Substitutions in a minibinder against a Streptomyces alpha/beta hydrolase

The target is an alpha/beta hydrolase from Streptomyces.

Target sequence: MPEIELTAGAFDNYPPGTPGKMLDLACRIPGGVLLMARVLGLKPLRRLPVGLGALTRRPVPAGIADGWPRPLRTDPAIRNDFRRYCLAVRKDELLRAAEGLRTFDRPALVVWAVDDLMMPREHGRRLAELLPRGRLVEIEDSRTLVAEDQPERPAKELRAFVAEASAGGA

Starting binder sequence: GELPKYFKYIGMEERVYEIRKKVKGFFVIIPLDFFNPLNLLVEIRKLEKEGKLSPEEAKKLKKKYLSGFFSPPYLQ

Computed backbone of the complex, before any changes:
């Protein structure tokens, strides 16, 4: 029985954008993830387009923004697992998984940021078109982290989608 | 049942989280959440340290979520 899944939208552009390529490099160099996490702890560097600045349009409170890289700075087990995750992602597997969406004949919602610097806007449209019952919602004035940039609209759209799909018994 | 509800990142209110728990058969795709895998790893580590997950359970959960990135679980 399928469940609701929230997944990343990268597929044929992996590593996604300059920030993704820099993360991939950090994962391949010994000590690179730790260095990256320490650099992202420095406030001026967080907002750079090659850093966390690619992920949101709105400034995020420093305590929250520092919390994002802090586990990578402080826990070697988390750092090692994150590195393994990043290195295990394969573009051909992402493309194959995306093609598999053609067989998912149930209601599906694609929520995509119009101003995404990592995941091109066109990829949201392509993913929605692959899904037999796909619905696309584009969120304006948002980068990759739609929930951070637009705290209300994605939640409203998700609740409406879940209510509609639940009533239909899909 | 209790484990799946905290391994799902949607970047939204806990109310949406509870709706997800009650509703099955849907697939929601959002842009890459750069921190989604990290949040899952942090939660798994926390539960392991608290003794609520065995090392074997933690390893299975990490393998599942690190390997099933783009597809619904039933497609893998």
């Amino acid at each position: 029985m399928p469940e609701i899944e929230l997944t990343a939208g990268a597929f044929d552009n992996y590593p996604p954008g300059t920030p993704g390529k820099m993360l991939d490099l950090a994962c391949r160099i010994p000590g690179g993830v730790l260095l990256m996490a320490r650099v992202l702890g420095l406030k001026p560097l967080r907002r750079l387009p090659v850093g966390l600045g690619a992920l949101t349009r709105r400034p995020v409170p420093a305590g929250i923004a520092d919390g994002w890289p802090r586990p990578l700075r402080t826990d070697p087990a988390i750092r090692n697992d994150f590195r393994r995750y990043c290195l295990a992602v394969r573009k051909d597997e992402l493309l194959r998984a995306a093609e598999g969406l053609r067989t998912f004949d149930r209601p599906a919602l694609v929520v995509w940021a119009v101003d995404d610097l990592m995941m091109p806007r066109e990829h949201g449209r392509r993913l929605a078109e692959l899904l037999p019952r796909g619905r696309l919602v584009e969120i304006e004035d948002s980068r990759t982290l739609v929930a951070e940039d637009q705290p209300e609209r994605p939640a409203k759209e998700l609740r409406a989608f879940v209510a509609e799909a639940s009533a239909g018994g899909a | 049942g209790e484990l799946p509800k905290y391994f799902k990142y949607i970047g939204m209110e806990e109310r949406v989280y509870e709706i997800r728990k009650k509703v099955k058969g849907f697939f929601v795709i959002i842009p890459l959440d750069f921190f989604n895998p990290l949040n899952l790893l942090v939660e798994i580590r926390k539960l392991e340290k608290e003794g609520k997950l065995s090392p074997e359970e933690a390893k299975k959960l990490k393998k599942k979520y690190l390997s099933g990135f783009f597809s619904p679980p039933y497609l893998q």

All structures and effects on binding described here are predicted by computation, not measured.

Step 1 applies G25D/V28H/R45K/L66S to the starting binder, the initial reference, and gives a predicted loss. The variant cannot be placed reliably on the target. In the reference, V28 on the binder's strand lies among target I4, L109, L158 and F161, a nonpolar setting that probably suits histidine poorly. The other substitutions could also contribute: binder G25 hydrogen-bonds to the backbone of target P2, binder R45 forms a salt bridge with target D75, and binder L66 rests on target Y85.

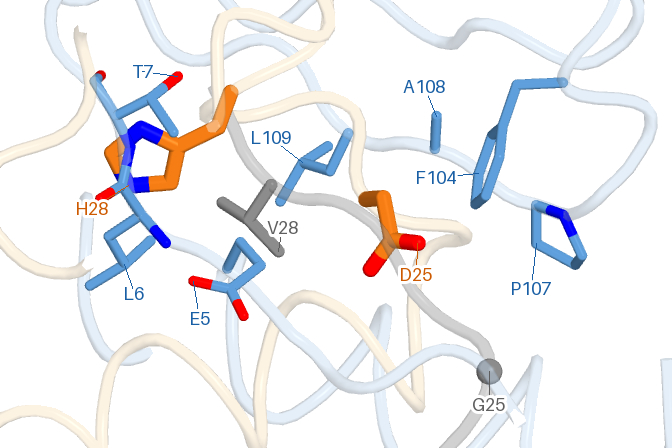
V28H and G25D laid onto the reference pose near target E5, F104, P107 and L109, with old side chains gray, new ones orange and target residues blue. In every panel, a dashed line is a polar contact in that particular model; some don't hold up in repeat predictions, and the text doesn't count them.

In step 2, L41N/Y74W is disfavored by the calculation, and its pose is uncertain. L41 in the binder's second helix originally meets target D81 and F82, while binder loop residue Y74 lies against target F104. Asparagine may give up nonpolar packing, or tryptophan may be too bulky.

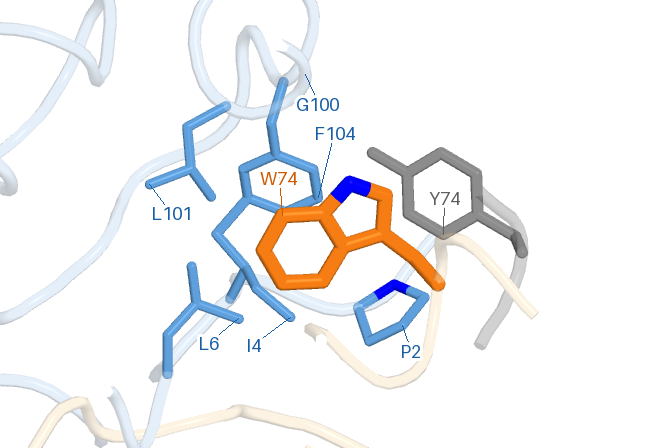
Y74W with target I4, L101 and F104.

With R20L/L38V in step 3, the prediction is essentially unchanged, and the reference stays. Binder L20, in the first helix, packs against target I4, which arginine only grazed. Binder V38 keeps leucine's contacts with target L72 and F82 and adds target P71, suggesting that a smaller aliphatic group suffices here.

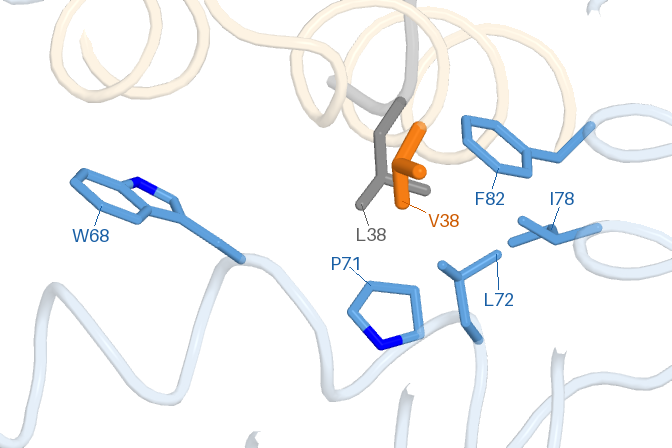
L38V with target P71, L72 and F82.

Step 4, Y9L/I10V/P37L/L38V, performs about as well as the reference in silico and is not retained. Binder loop positions 9 and 10 make no stable contact before or after. The pose shifts, binder position 37 trades target Y85 for F82, and binder V38 again reaches target P71, L72 and F82.

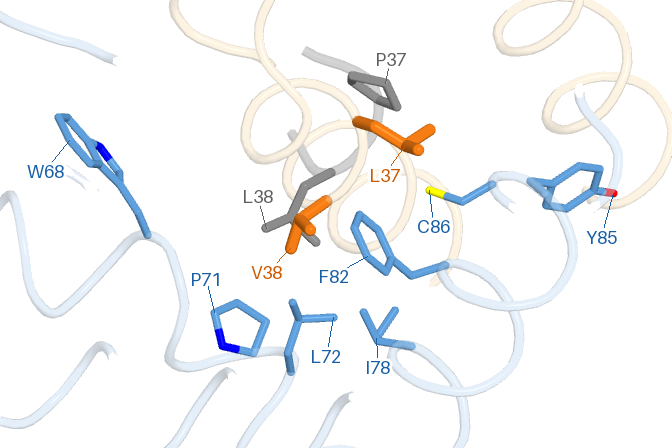
L38V and P37L with target P71, L72, F82 and Y85.

P31R/P72I, in step 5, brings neither a predicted gain nor a loss, leaving the reference in place. In an altered pose, binder position 31 exchanges packing against target W112 for a backbone hydrogen bond to target L6, which may compensate. Binder position 72 stays at the margin of the interface.

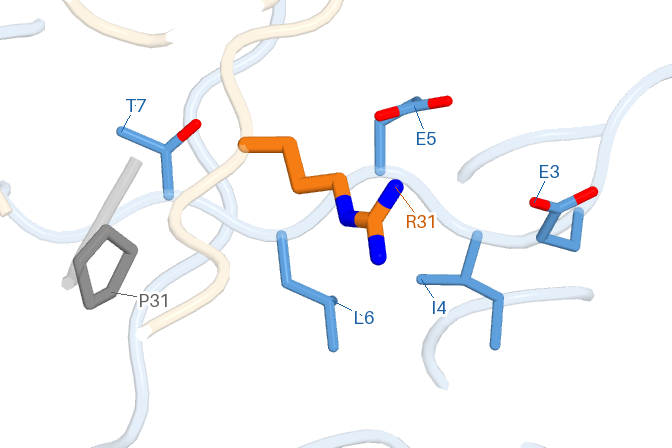
P31R with target I4, E5, L6 and T7, the old binder laid onto the new pose.

Step 6 introduces F27A/L32F, and the modelled interface improves. On the binder's strand, A27 loses phenylalanine's contact with target E5 but still touches target F104, and it forms backbone hydrogen bonds to target P107 as well as L109. Binder F32 packs against target A8 and M119, which leucine scarcely reached. The pose shifts, plausibly because alanine lets the strand sit closer while the new ring fills a gap, though neither effect is isolated. This variant becomes the reference.

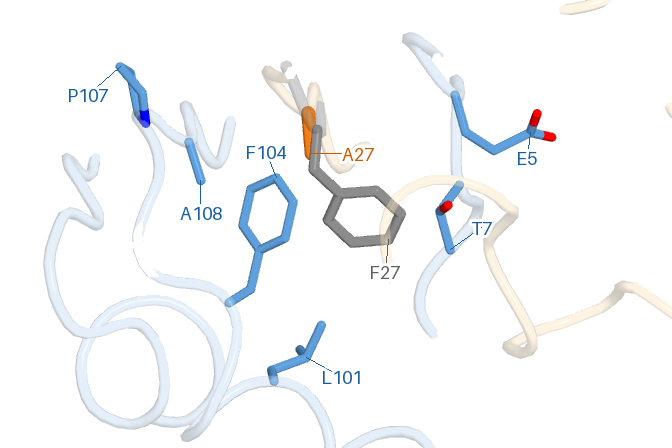
F27A with target E5, F104, P107 and A108.

In step 7, R20V/P31W/L38N/K49R produces a large predicted loss, with no dependable pose. In the reference, binder P31 contacts target W112, binder L38 contacts target L72 and F82, and binder K49 pairs with target D75. Since valine appears tolerated at position 38, asparagine's polarity is a plausible cause, as is crowding by tryptophan at position 31.

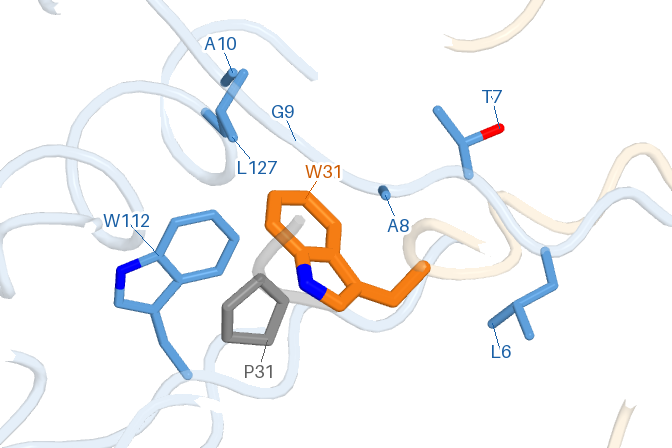
P31W laid onto the reference pose near target T7, A8 and W112.

The step 8 variant, E13A/I30S/F32L/L75I, underperforms in silico, and its placement is unresolved. Restoring binder L32 removes the ring that meets target A8 and M119. That may matter, but the step also makes the lightly engaged binder position 30 polar and reshapes binder L75, which rests on target F104.

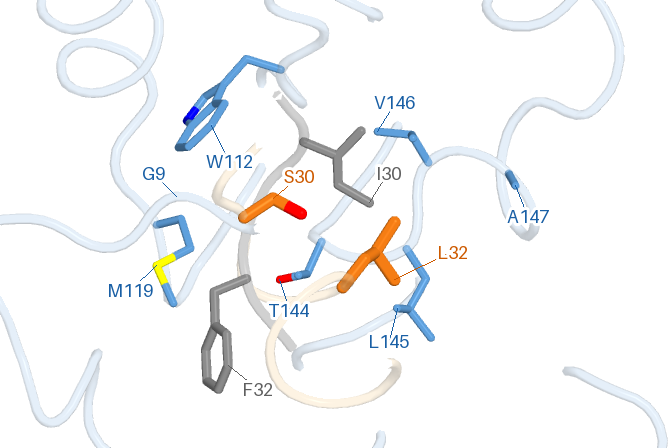
I30S and F32L laid onto the reference pose near target W112, M119, T144 and V146.

For V23F/G25P/F69I/F70D in step 9, the calculation shows no clear preference, so the reference stands. Binder D70 loses phenylalanine's packing against target L94, A97 and L127, and binder position 69 moves from target Y85, V89 and L94 to target D81. The shifted pose brings binder P4 against target G100, L101 and F104, perhaps offsetting these losses.

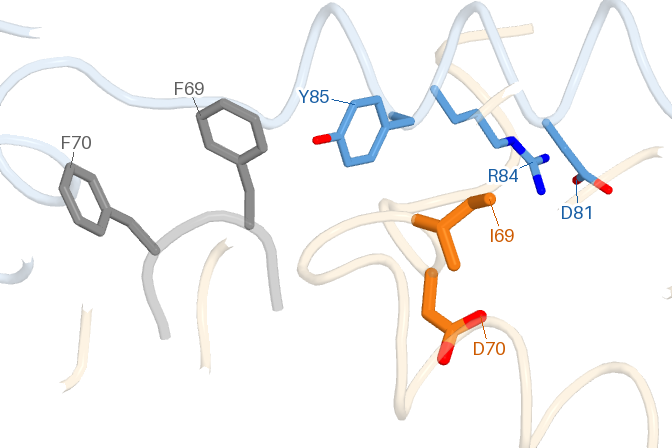
F69I and F70D with target D81, R84 and Y85, the old binder laid onto the new pose.

Step 10 makes R20W/D33Y/R45L/Y74Q, and the modelled interface deteriorates sharply. No trustworthy pose emerges. Leucine cannot reproduce the salt bridge from binder R45 to target D75, and glutamine removes the aromatic ring beside target F104. Tyrosine also adds bulk where binder D33 meets target L145. Any of these could contribute.

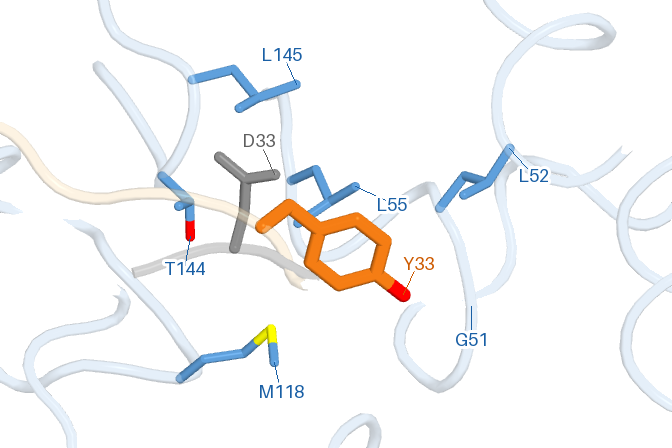
D33Y with target L55, M118, T144 and L145.

K24I/V42Y/L66V/F70Y, in step 11, is strongly disfavored by the calculation and has no well-defined position on the target. Binder V42 fits against target P71 and I78, where tyrosine may be too large, and shortening L66 in the binder's third helix may loosen its contact with target Y85. F70Y is a less obvious cause, since the step 9 variant tolerates aspartate there.

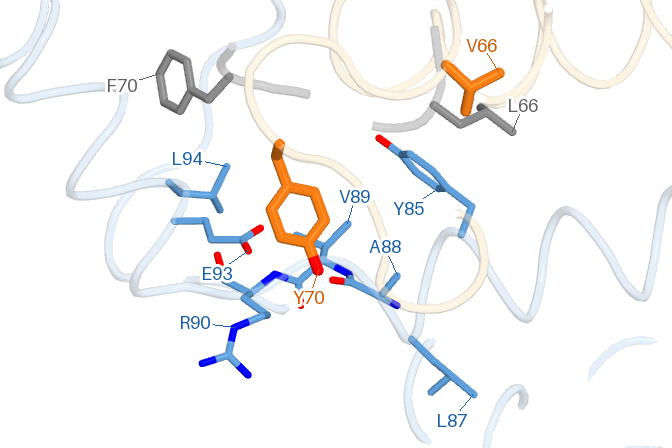
F70Y and L66V laid onto the reference pose near target Y85, V89 and L94.

In step 12, I29F/K62R underperforms by a wide margin in silico, leaving the pose in doubt. Binder I29 forms backbone hydrogen bonds with target L109 and V111 and packs against target V110, so a larger ring might disrupt the strand pairing. K62R keeps the charge facing target D81 and seems the milder substitution, although it is not tested alone.

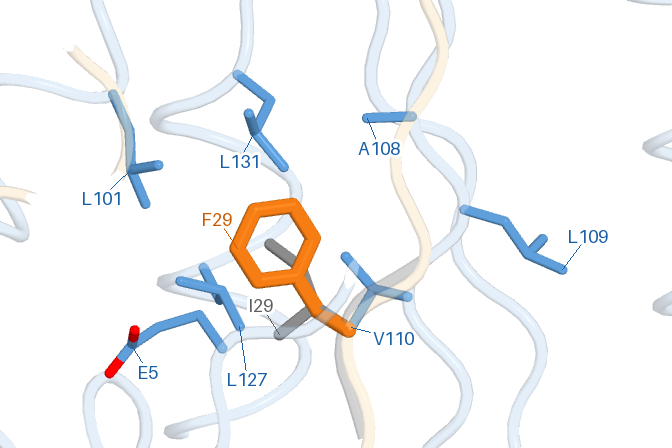
I29F with target A108, L109, V110 and L127.

Step 13 combines I10P/R20L/F26M/I30F and yields a large predicted gain, making it the new reference. Binder F30 packs against target V111, V146 and L158, whereas isoleucine made only glancing contacts. Binder L20 also reaches target L158. Binder M26 leaves target I4, keeps target P107 and F161, and adds target V162 and A165. In the rearranged pose, binder position 10 moves from target L6 to G67 and W68, while the unchanged binder Y9 meets target L145 and hydrogen-bonds to the backbone of target A147 and E148. Fuller hydrophobic packing likely helps, but no single substitution can be credited; R20L is also present in the neutral step 3.

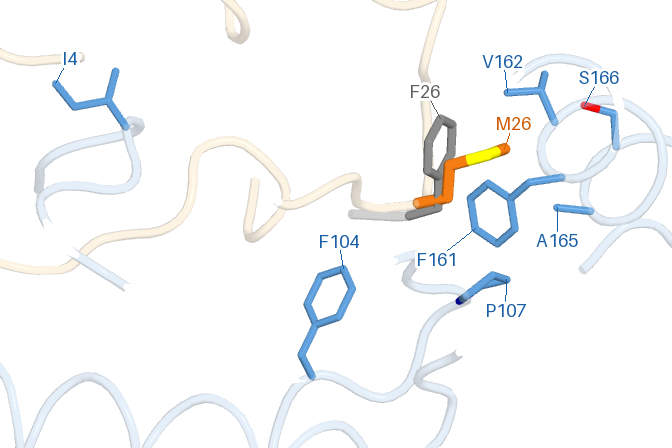
F26M with target P107, F161, V162 and A165.

With R15F/L40V in step 14, the modelled interface deteriorates greatly. R15 in the binder's first helix hydrogen-bonds to the backbone of target P151, whereas phenylalanine finds no lasting partner. Binder position 40 lacks a stable contact in either form. The pose moves and binder Y9 loses its hold on target L145, A147 and E148, suggesting that arginine helps anchor this region.

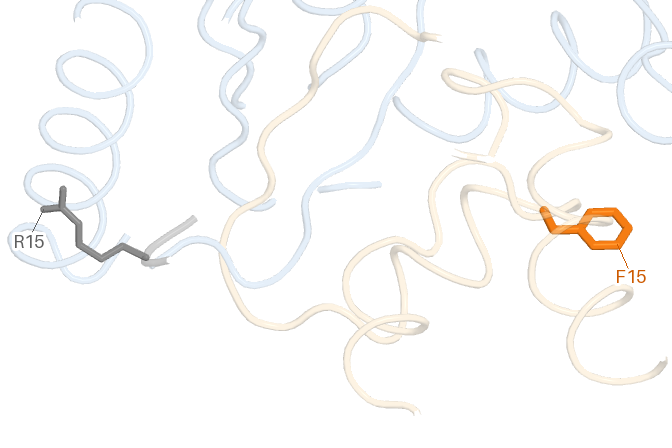
R15F, the old binder laid onto the new pose, with no target residue near enough to draw.

Step 15, Y9M/G25D/F30E/F34P, is heavily disfavored by the calculation. Binder M9 loses tyrosine's packing and hydrogen bonds. Binder E30 leaves the hydrophobic patch at target V111, V146 and L158, instead making a backbone hydrogen bond with target A8. Binder F34 spans target T7, A10, Y14, P16, M118 and M119, but proline meets only target L55 in the displaced pose. Removing these aromatic side chains together probably explains the loss.

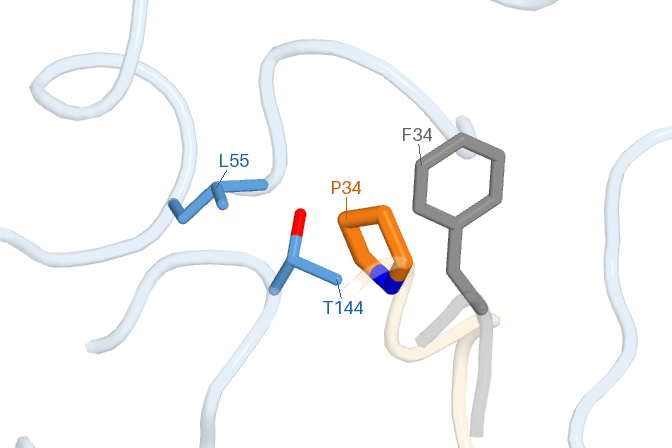
F34P with target L55 and T144, the old binder laid onto the new pose.

The best design is the step 13 variant, which carries I10P/R20L/F26M/F27A/I30F/L32F and far outperforms the starting binder in silico, with a confidently modelled interface.

Final binder sequence: GELPKYFKYPGMEERVYEILKKVKGMAVIFPFDFFNPLNLLVEIRKLEKEGKLSPEEAKKLKKKYLSGFFSPPYLQ

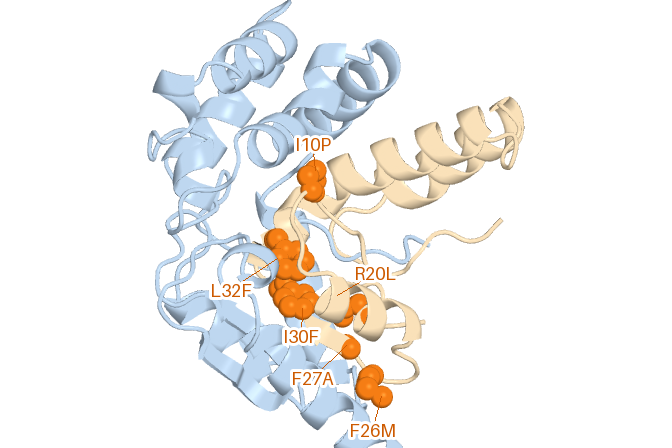
The whole final complex, with the target pale blue, the binder pale orange and side chains that differ from the start as orange spheres.

The predictions favor a binder strand that pairs with the backbone of target P107, L109 and V111, with a small residue at binder position 27 and branched aliphatic residues at 28 and 29. Around it they favor hydrophobic packing: binder V16, I19, L20, M26 and F30 cover the target helix bearing L158, F161 and V162, while the rings of binder F32 and F34 engage target T144 to A147 and target M118 and M119, respectively. Binder Y9 and R15 supply hydrogen bonds to the target backbone, and binder P10 sits against target W68. Aliphatic binder residues at 38, 41, 42 and 66 meet target P71, L72, F82 and Y85, flanked by positive charges at binder 45, 49 and 62 that pair with target D75 and D81.

The calculation disfavors variants with polar side chains at binder positions 28, 30, 38 or 41, bulky rings at 29, 31 or 42, or replacements for Y9, R15, F34 or R45. Because every step changes several residues, these preferences for individual positions remain inferences.